User: A tyrosine on a loop, flanked by nearby arginines, marks the site on my target, a bacterial CBS domain-containing protein.

Target: MNSIYEHMSSPVLFIGSELKAKDGIAKMIKNNISSLLVKKNGKYVGILTKTDWVDMVIKEVCDPNTVKVSETMVNPIIKIDMNETMAKASSLFEERYIRHLAVTRNDEIVGILSVKDLEKYYCQLHDKVGIAHY

Starting nanobody: EVQLVESGGGLVQPGGSLRLSCAASDYRFPINVMGWYRQAPGKGREFVAAITKKGTPNYADSVKGRFTISRDNSKNTVYLQMNSLRAEDTAVYYCAAWVLSTQGSTYWGQGTQVTVSS

Modelled complex:
Amino acid sequence: MNSIYEHMSSPVLFIGSELKAKDGIAKMIKNNISSLLVKKNGKYVGILTKTDWVDMVIKEVCDPNTVKVSETMVNPIIKIDMNETMAKASSLFEERYIRHLAVTRNDEIVGILSVKDLEKYYCQLHDKVGIAHY
Amino acid sequence: EVQLVESGGGLVQPGGSLRLSCAASDYRFPINVMGWYRQAPGKGREFVAAITKKGTPNYADSVKGRFTISRDNSKNTVYLQMNSLRAEDTAVYYCAAWVLSTQGSTYWGQGTQVTVSS
């Protein structure tokens, strides 16, 4: 099975764009997830990730106590239909030079797919078929 | 890849002022943060200031009250106004840009020399 819906992170949670980024990180920790959708005025406008926030704080480029979600999120959101293949997702990551995709069902966002999810899929594929010998 | 072009460095007397500029080009996505680092001879590179796309600044303690960072999003250009310059501000100043959407994340300029000498 190589369809995106079998490899995406779901269900998705969200946070408001004007909240502090650290509140989004706390929500991710509470729910044992690594990313959140960002919502503004009823629309999804970005993706907040734990890794990017930590990187910006370590590099001292933002104040961890005051920086808002909207200032540290991945934007814009790039979408892909959940029934597309992991190969299509791989092409889109490379073509757009991006790390995250919002996964849709009937244009409604239902999941998030990351380059890390793609790497995990290819590692699993290598294990199943012994790709190292080819 | 994002390209950063710096300008405005030079020689200045203590107490003087300089204004650095850095323009970004070749970007595919919004630049989330632009900022400045500096490296004095024999020292590691240190953070100076950064500003988010929404205009929220952050400063190193050593420059607060003397330096002001600003950003023109229409030109994707960051500025560093440096006032009350001191000898310890002498360094190569590097522009940096953070693009969270891309796999590379962080981009650097070539650096511009600032020399504060009596």
């Amino acid at each position: 099975m190589n369809s995106i819906y079998e490899h995406m992170s779901s269900p998705v949670l969200f946070i408001g764009s004007e909240l502090k980024a650290k509140d989004g990180i706390a929500k991710m920790i509470k729910n044992n997830i690594s990313s959140l959708l960002v919502k503004k005025n009823g629309k999804y406008v970005g993706i907040l990730t734990k890794t990017d926030w930590v990187d910006m704080v370590i590099k001292e480029v933002c104040d961890p106590n005051t920086v808002k979600v909207s200032e540290t999120m991945v934007n814009p959101i790039i979408k892909i239909d959940m029934n597309e293949t992991m190969a299509k997702a791989s092409s889109l990551f490379e073509e757009r030079y991006i790390r995250h995709l919002a996964v849709t069902r009937n244009d409604e966002i239902v999941g998030i797919l990351s380059v890390k999810d793609l790497e995990k899929y290819y590692c699993q594929l290598h294990d199943k078929v012994g790709i190292a010998h080819y | 890849e994002v390209q950063l072009v710096e300008s405005g460095g030079g020689l200045v007397q203590p107490g003087g002022s300089l204004r650095l500029s850095c323009a970004a080009s070749d970007y595919r996505f919004p630049i989330n943060v632009m900022g400045w680092y500096r490296q004095a001879p024999g020292k590691g590179r240190e953070f100076v200031a950064a500003i988010t796309k929404k205009g929220t600044p952050n400063y190193a303690d050593s420059v607060k009250g003397r330096f002001t960072i600003s950003r023109d999003n229409s030109k994707n250009t960051v500025y560093l106004q440096m006032n009350s310059l001191r000898a310890e501000d002498t360094a190569v100043y590097y522009c940096a840009a953070w693009v969270l959407s891309t796999q590379g994340s962080t981009y650097w300029g070539q650096g511009t020399q600032v020399t504060v000498s009596s």

How do they meet?

Reply: The binder's CDR3 loop lies against that tyrosine, target Tyr97, while CDR2 meets target Glu71 and framework Phe47 rests on target Val61. All structures and outcomes here are computed, not measured. Each round makes replacements in the binder and is compared with the baseline, the best design so far.

User: Classify histidine in place of Thr52, tyrosine in place of Leu100 and serine in place of Gly104: enhancing, neutral or detrimental?

Reply: Strongly detrimental, by prediction. No reliable pose emerges. Thr52 hydrogen-bonds to target Glu71 and Leu100 nestles against target Asp52, Met56 and Thr72, so rings may not fit there.

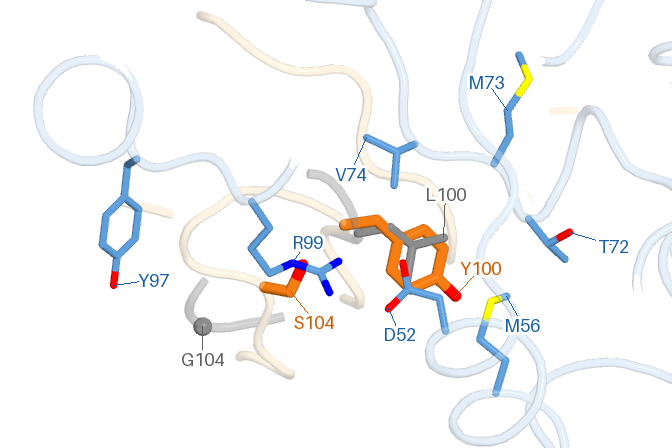
Tyrosine in place of Leu100 and serine in place of Gly104, overlaid on the earlier pose, with old side chains gray, new ones orange and target residues, including Met56 and Tyr97, blue. Here and below, any dashes link polar atoms that lie close in one sampled model; the description keeps to bonds found in a majority of the models.

User: I only have budget for improvements. Does isoleucine in place of Phe29, with phenylalanine in place of Ala50, qualify?

Reply: It doesn't; predicted binding falls sharply, and the pose is uncertain. Little Ala50 already touches target Val61, so phenylalanine may crowd it. Losing Phe29's ring against target Pro76 and Ile98 could also matter.

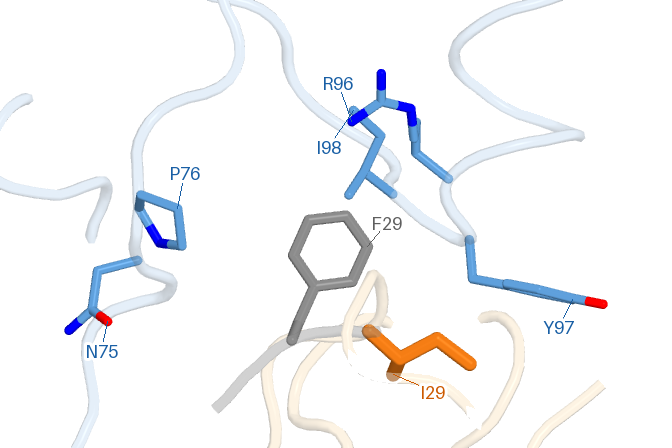
Isoleucine in place of Phe29, near target Pro76 and Ile98.

User: Is binding predicted to strengthen with isoleucine in place of Leu100 and leucine in place of Ser101?

Reply: No, it appears much weaker, with no dependable pose. Leucine cannot reproduce Ser101's side-chain hydrogen bond to the target Asn75 backbone, which may contribute.

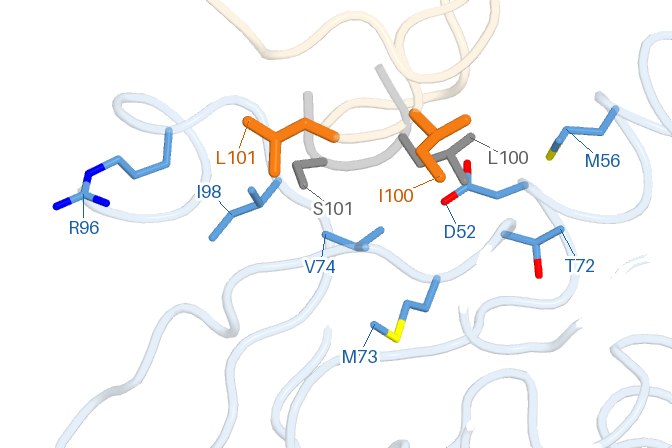
Isoleucine in place of Leu100 and leucine in place of Ser101, near target Met56 and Val74.

User: Tyrosine in place of Phe29, glutamate in place of Lys54: good idea or bad?

Reply: Good idea; predicted affinity rises greatly, making this the baseline. Tyr29 keeps the ring contacts and adds a hydrogen bond to the target Arg96 backbone. Position 54 trades a salt bridge with target Glu18 for one with target Lys68, and escapes the like charge of target Lys40, though it now has one in target Glu71. Either replacement could drive the gain.

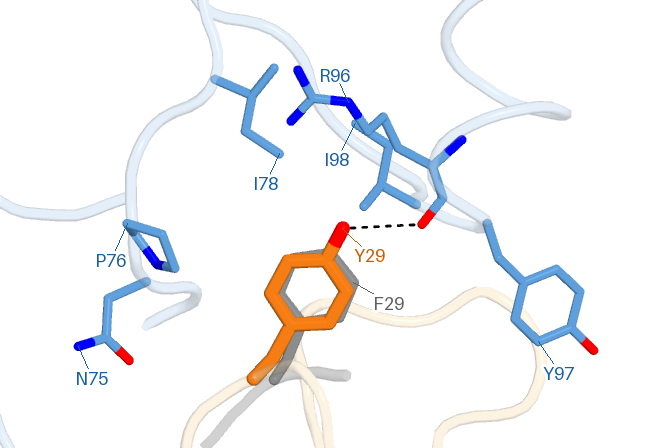
Tyrosine in place of Phe29, near target Pro76, Arg96 and Ile98.

User: How would you classify aspartate in place of Ser101, glutamate in place of Gln103 and serine in place of Gly104?

Reply: Highly detrimental to modelled affinity. Asp101 forms a salt bridge with target Arg99 but sits near acidic target Asp52. Glu103 loses glutamine's hydrogen bonds to the target backbone at Phe93, Tyr97 and Ile98. Those costs probably outweigh the bridge.

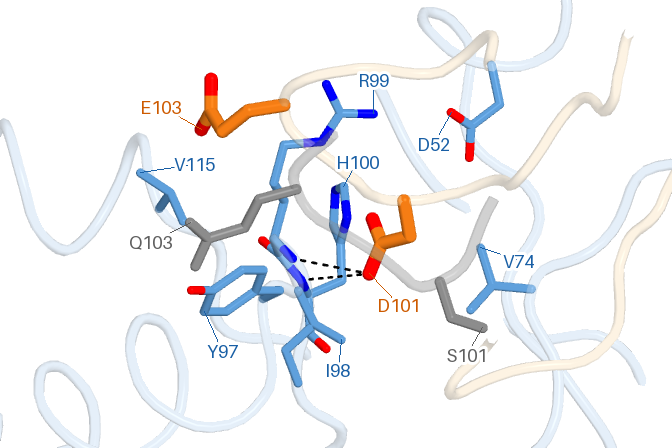
Aspartate in place of Ser101 and glutamate in place of Gln103, near target Asp52 and Arg99.

User: Does tryptophan in place of Asn58, with isoleucine in place of Thr102, merit my budget?

Reply: It doesn't; computed binding drops steeply. Trp58 lies against target Cys62 and Asp63 but gives up asparagine's hydrogen bond to the target Glu60 backbone and its contact with target Val61. Ile102 stays on target Tyr97, so position 58 seems the likelier cause.

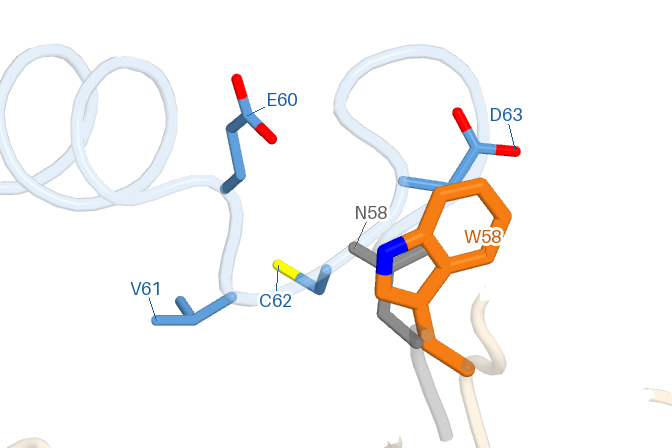
Tryptophan in place of Asn58, near target Glu60 through Asp63.

User: Is stronger binding expected from isoleucine in place of Trp98, glycine in place of Ser101 and leucine in place of Thr102?

Reply: Yes, it is predicted to be stronger, and all three join the baseline. Ile98 still touches target Val61, Gly101's backbone hydrogen-bonds to target Asp52, and Leu102 covers target Tyr97 and Ile98. Binder Ser105 gains bonds to target Asp55 and Lys59, although Tyr29's packing is lost. Less bulk and a flexible glycine may let CDR3 settle better.

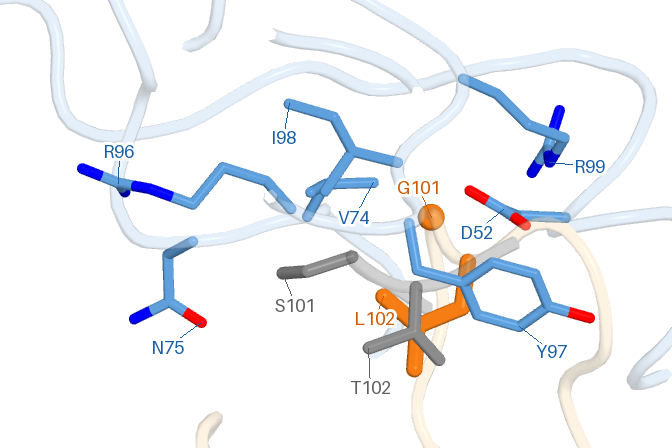
Glycine in place of Ser101 and leucine in place of Thr102, near target Asp52 and Tyr97.

User: Phenylalanine in place of Tyr29, isoleucine in place of Thr56: good or bad for binding?

Reply: Bad; predicted binding drops a long way. Each removes a hydroxyl and its hydrogen bond, Tyr29's to the target Arg96 backbone and Thr56's to target Glu71. Nonpolar contact seems a poor substitute.

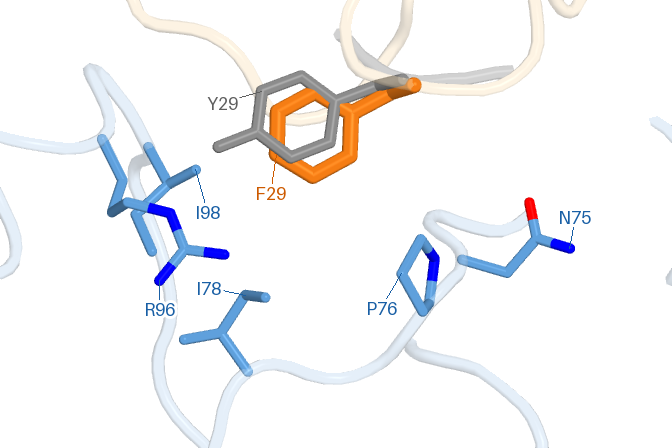
Phenylalanine in place of Tyr29, near target Pro76 and Arg96.

User: Asparagine in place of Lys53 and arginine in place of Gln103: enhancing, neutral or detrimental?

Reply: About neutral in the prediction, so the baseline stays. Arg103 gains a salt bridge with target Glu94 but loses bonds to the target backbone at Phe93 and Ile98, while Asn53 lacks lysine's bond to target Asn75. These may cancel out.

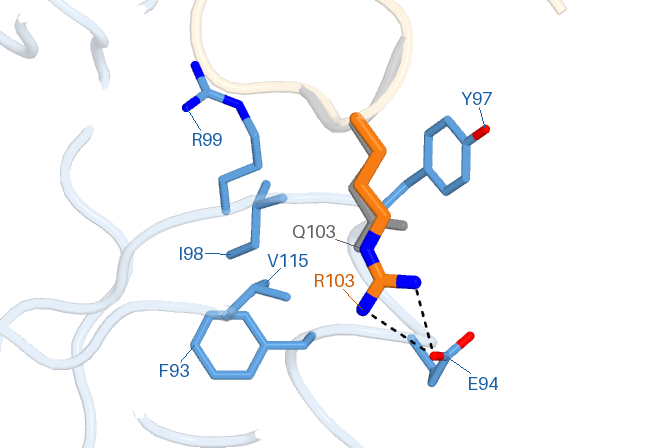
Arginine in place of Gln103, near target Glu94 and Tyr97.

User: Do tyrosine in place of Lys53, alanine in place of Gly101, glutamine in place of Leu102 and tyrosine in place of Gly104 qualify for my budget?

Reply: They don't; predicted binding is roughly flat. Tyr104 leans on target Tyr97 and binder Tyr29 regains its packing, perhaps offsetting the hydrogen bonds lost at positions 53 and 101.

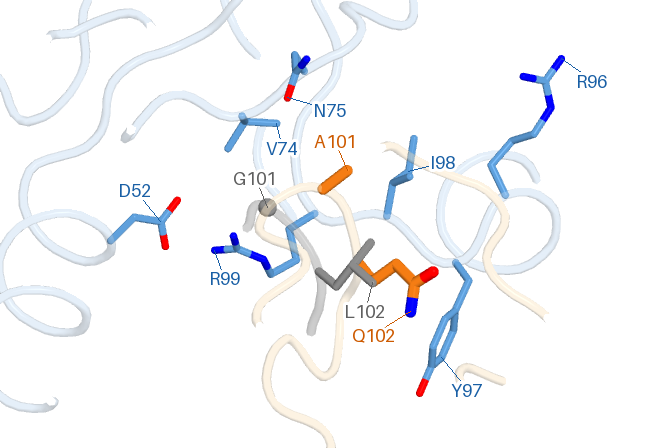
Alanine in place of Gly101 and glutamine in place of Leu102, near target Tyr97 and Arg99.

User: Is binding predicted to tighten with asparagine in place of Lys53, isoleucine in place of Val99, arginine in place of Gln103 and aspartate in place of Gly104?

Reply: Yes, it appears tighter, and this becomes the baseline. Asp104 rests against target Tyr97 and hydrogen-bonds to it, where glycine only grazes it. Since Asn53 and Arg103 together are neutral and Ile99 makes no lasting target contact, Asp104 is the likeliest contributor, though Ile99 could help indirectly.

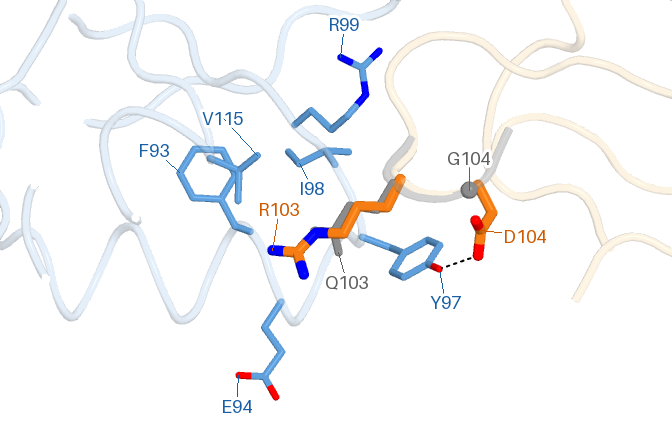
Arginine in place of Gln103 and aspartate in place of Gly104, near target Tyr97.

User: Alanine in place of Tyr29, and isoleucine in place of Leu100, Leu102 and Thr106: good idea or bad?

Reply: Bad idea; modelled affinity falls heavily. Ala29 no longer reaches target Arg96, and target Lys59 loses hydrogen bonds from binder positions 105 and 106. Ile100 and Ile102 keep the leucines' contacts, but Gly101's bond to target Asp52 disappears. The polar losses plausibly explain the fall.

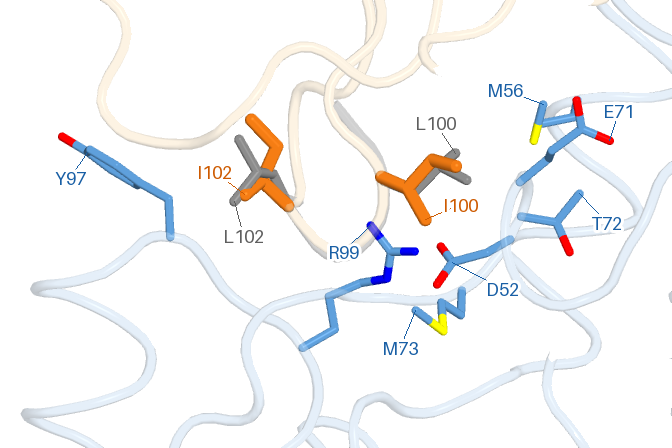
Isoleucine in place of Leu100 and Leu102, near target Met56 and Tyr97.

User: Classify serine in place of Tyr29, glutamate in place of Gly101 and tyrosine in place of Leu102.

Reply: Predicted to be severely detrimental. Without a trustworthy pose the reasons are tentative: serine may be too short to reach target Arg96, and glutamate may repel target Asp52.

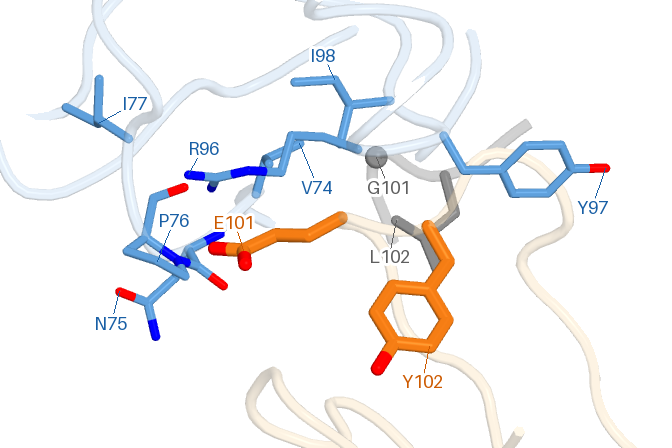
Glutamate in place of Gly101 and tyrosine in place of Leu102, overlaid on the earlier pose near target Asn75 and Tyr97.

User: Should my budget cover arginine in place of Asn32, tryptophan in place of Ile98, aspartate in place of Gly101 and leucine in place of Thr106?

Reply: No; expected binding goes far down. Arg32 adds hydrogen bonds to target Ser70 and Asn75, and Asp101 to target His100. However, Asp101 again neighbours target Asp52, and binder positions 105 and 106 lose their bonds to target Lys59, which may cost more.

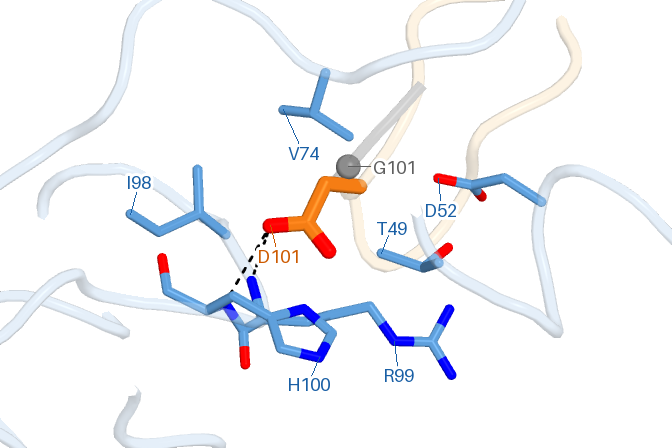
Aspartate in place of Gly101, near target Asp52, Arg99 and His100.

User: Do glutamine in place of Arg28, methionine in place of Pro30, glutamate in place of Thr52 and aspartate in place of Arg103 give stronger predicted binding?

Reply: No, it appears far weaker, with no convincing pose. Glu52 would face target Glu71, and Asp103 could lie near target Glu94, so repulsion is a possible cause.

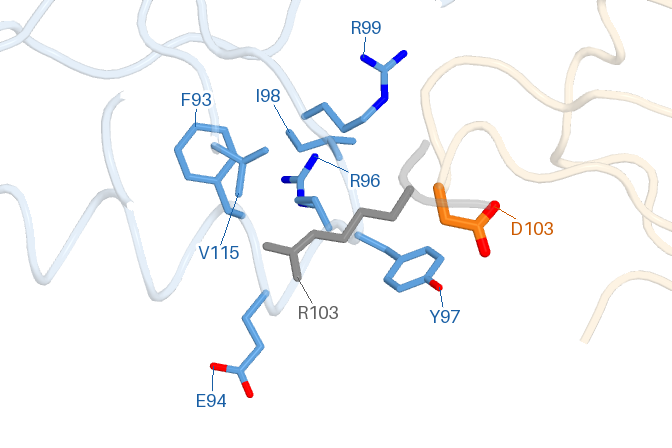
Aspartate in place of Arg103, overlaid on the earlier pose near target Glu94 and Tyr97.

User: Glycine in place of Val33, tyrosine in place of Ala50, aspartate in place of Gly101, isoleucine in place of Leu102: good or bad?

Reply: Bad; computed binding plunges, and the pose is unresolved. Val33 and Ala50 both touch target Val61, so glycine may leave a gap while tyrosine overfills its space. Asp101 may again repel target Asp52.

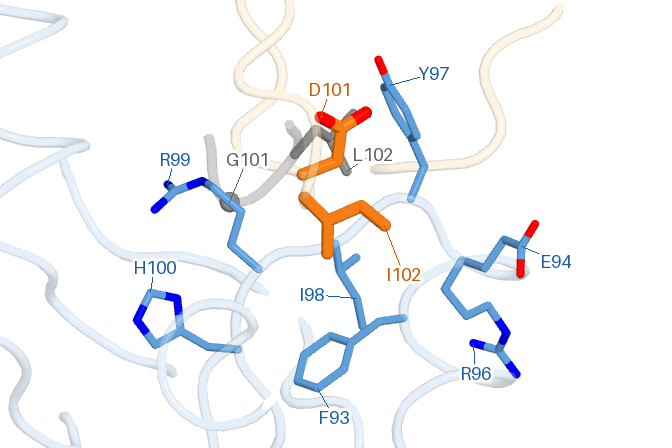
Aspartate in place of Gly101 and isoleucine in place of Leu102, overlaid on the earlier pose near target Tyr97 and Arg99.

User: Which design comes out best?

Reply: The one from round eleven, predicted to bind far better than the start, with a confidently modelled interface. It carries Tyr29, Asn53, Glu54, Ile98, Ile99, Gly101, Leu102, Arg103 and Asp104.

Final sequence: EVQLVESGGGLVQPGGSLRLSCAASDYRYPINVMGWYRQAPGKGREFVAAITNEGTPNYADSVKGRFTISRDNSKNTVYLQMNSLRAEDTAVYYCAAIILGLRDSTYWGQGTQVTVSS

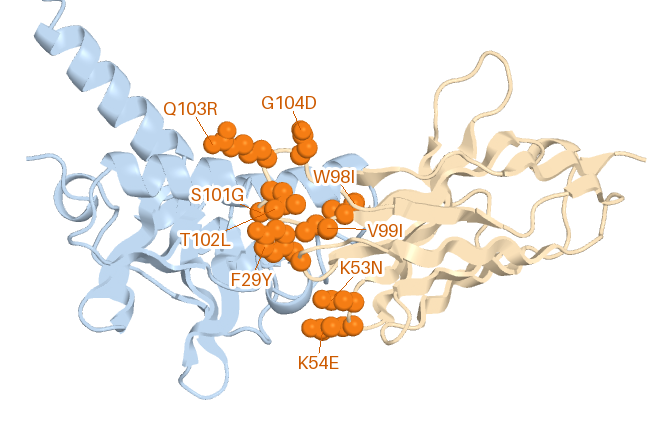
The final complex, with the target pale blue, the binder pale orange and side chains that differ from the start as orange spheres.

User: What does this target want from a binder?

Reply: Replacements come in groups, so individual preferences are inferred. In CDR3, the predictions favor leucine at 100 against target Met56, glycine at 101 bonding through its backbone to target Asp52 and Arg99, and Leu102, Arg103 and Asp104 around target Tyr97. Target Val61 suits compact nonpolar partners at binder positions 33, 50 and 98.

They also favor well-placed hydroxyls: Tyr29 for the target Arg96 backbone, Thr52 and Thr56 for target Glu71, and Ser105 and Thr106 for target Lys59. Glu54 pairs with target Lys68, and Asn58 with the target Glu60 backbone.

On the binder, they argue against acids at 101, rings at 50, larger residues at 52, replacing Leu100, and trading hydrogen bonds for nonpolar contact at 56, 58 or 106.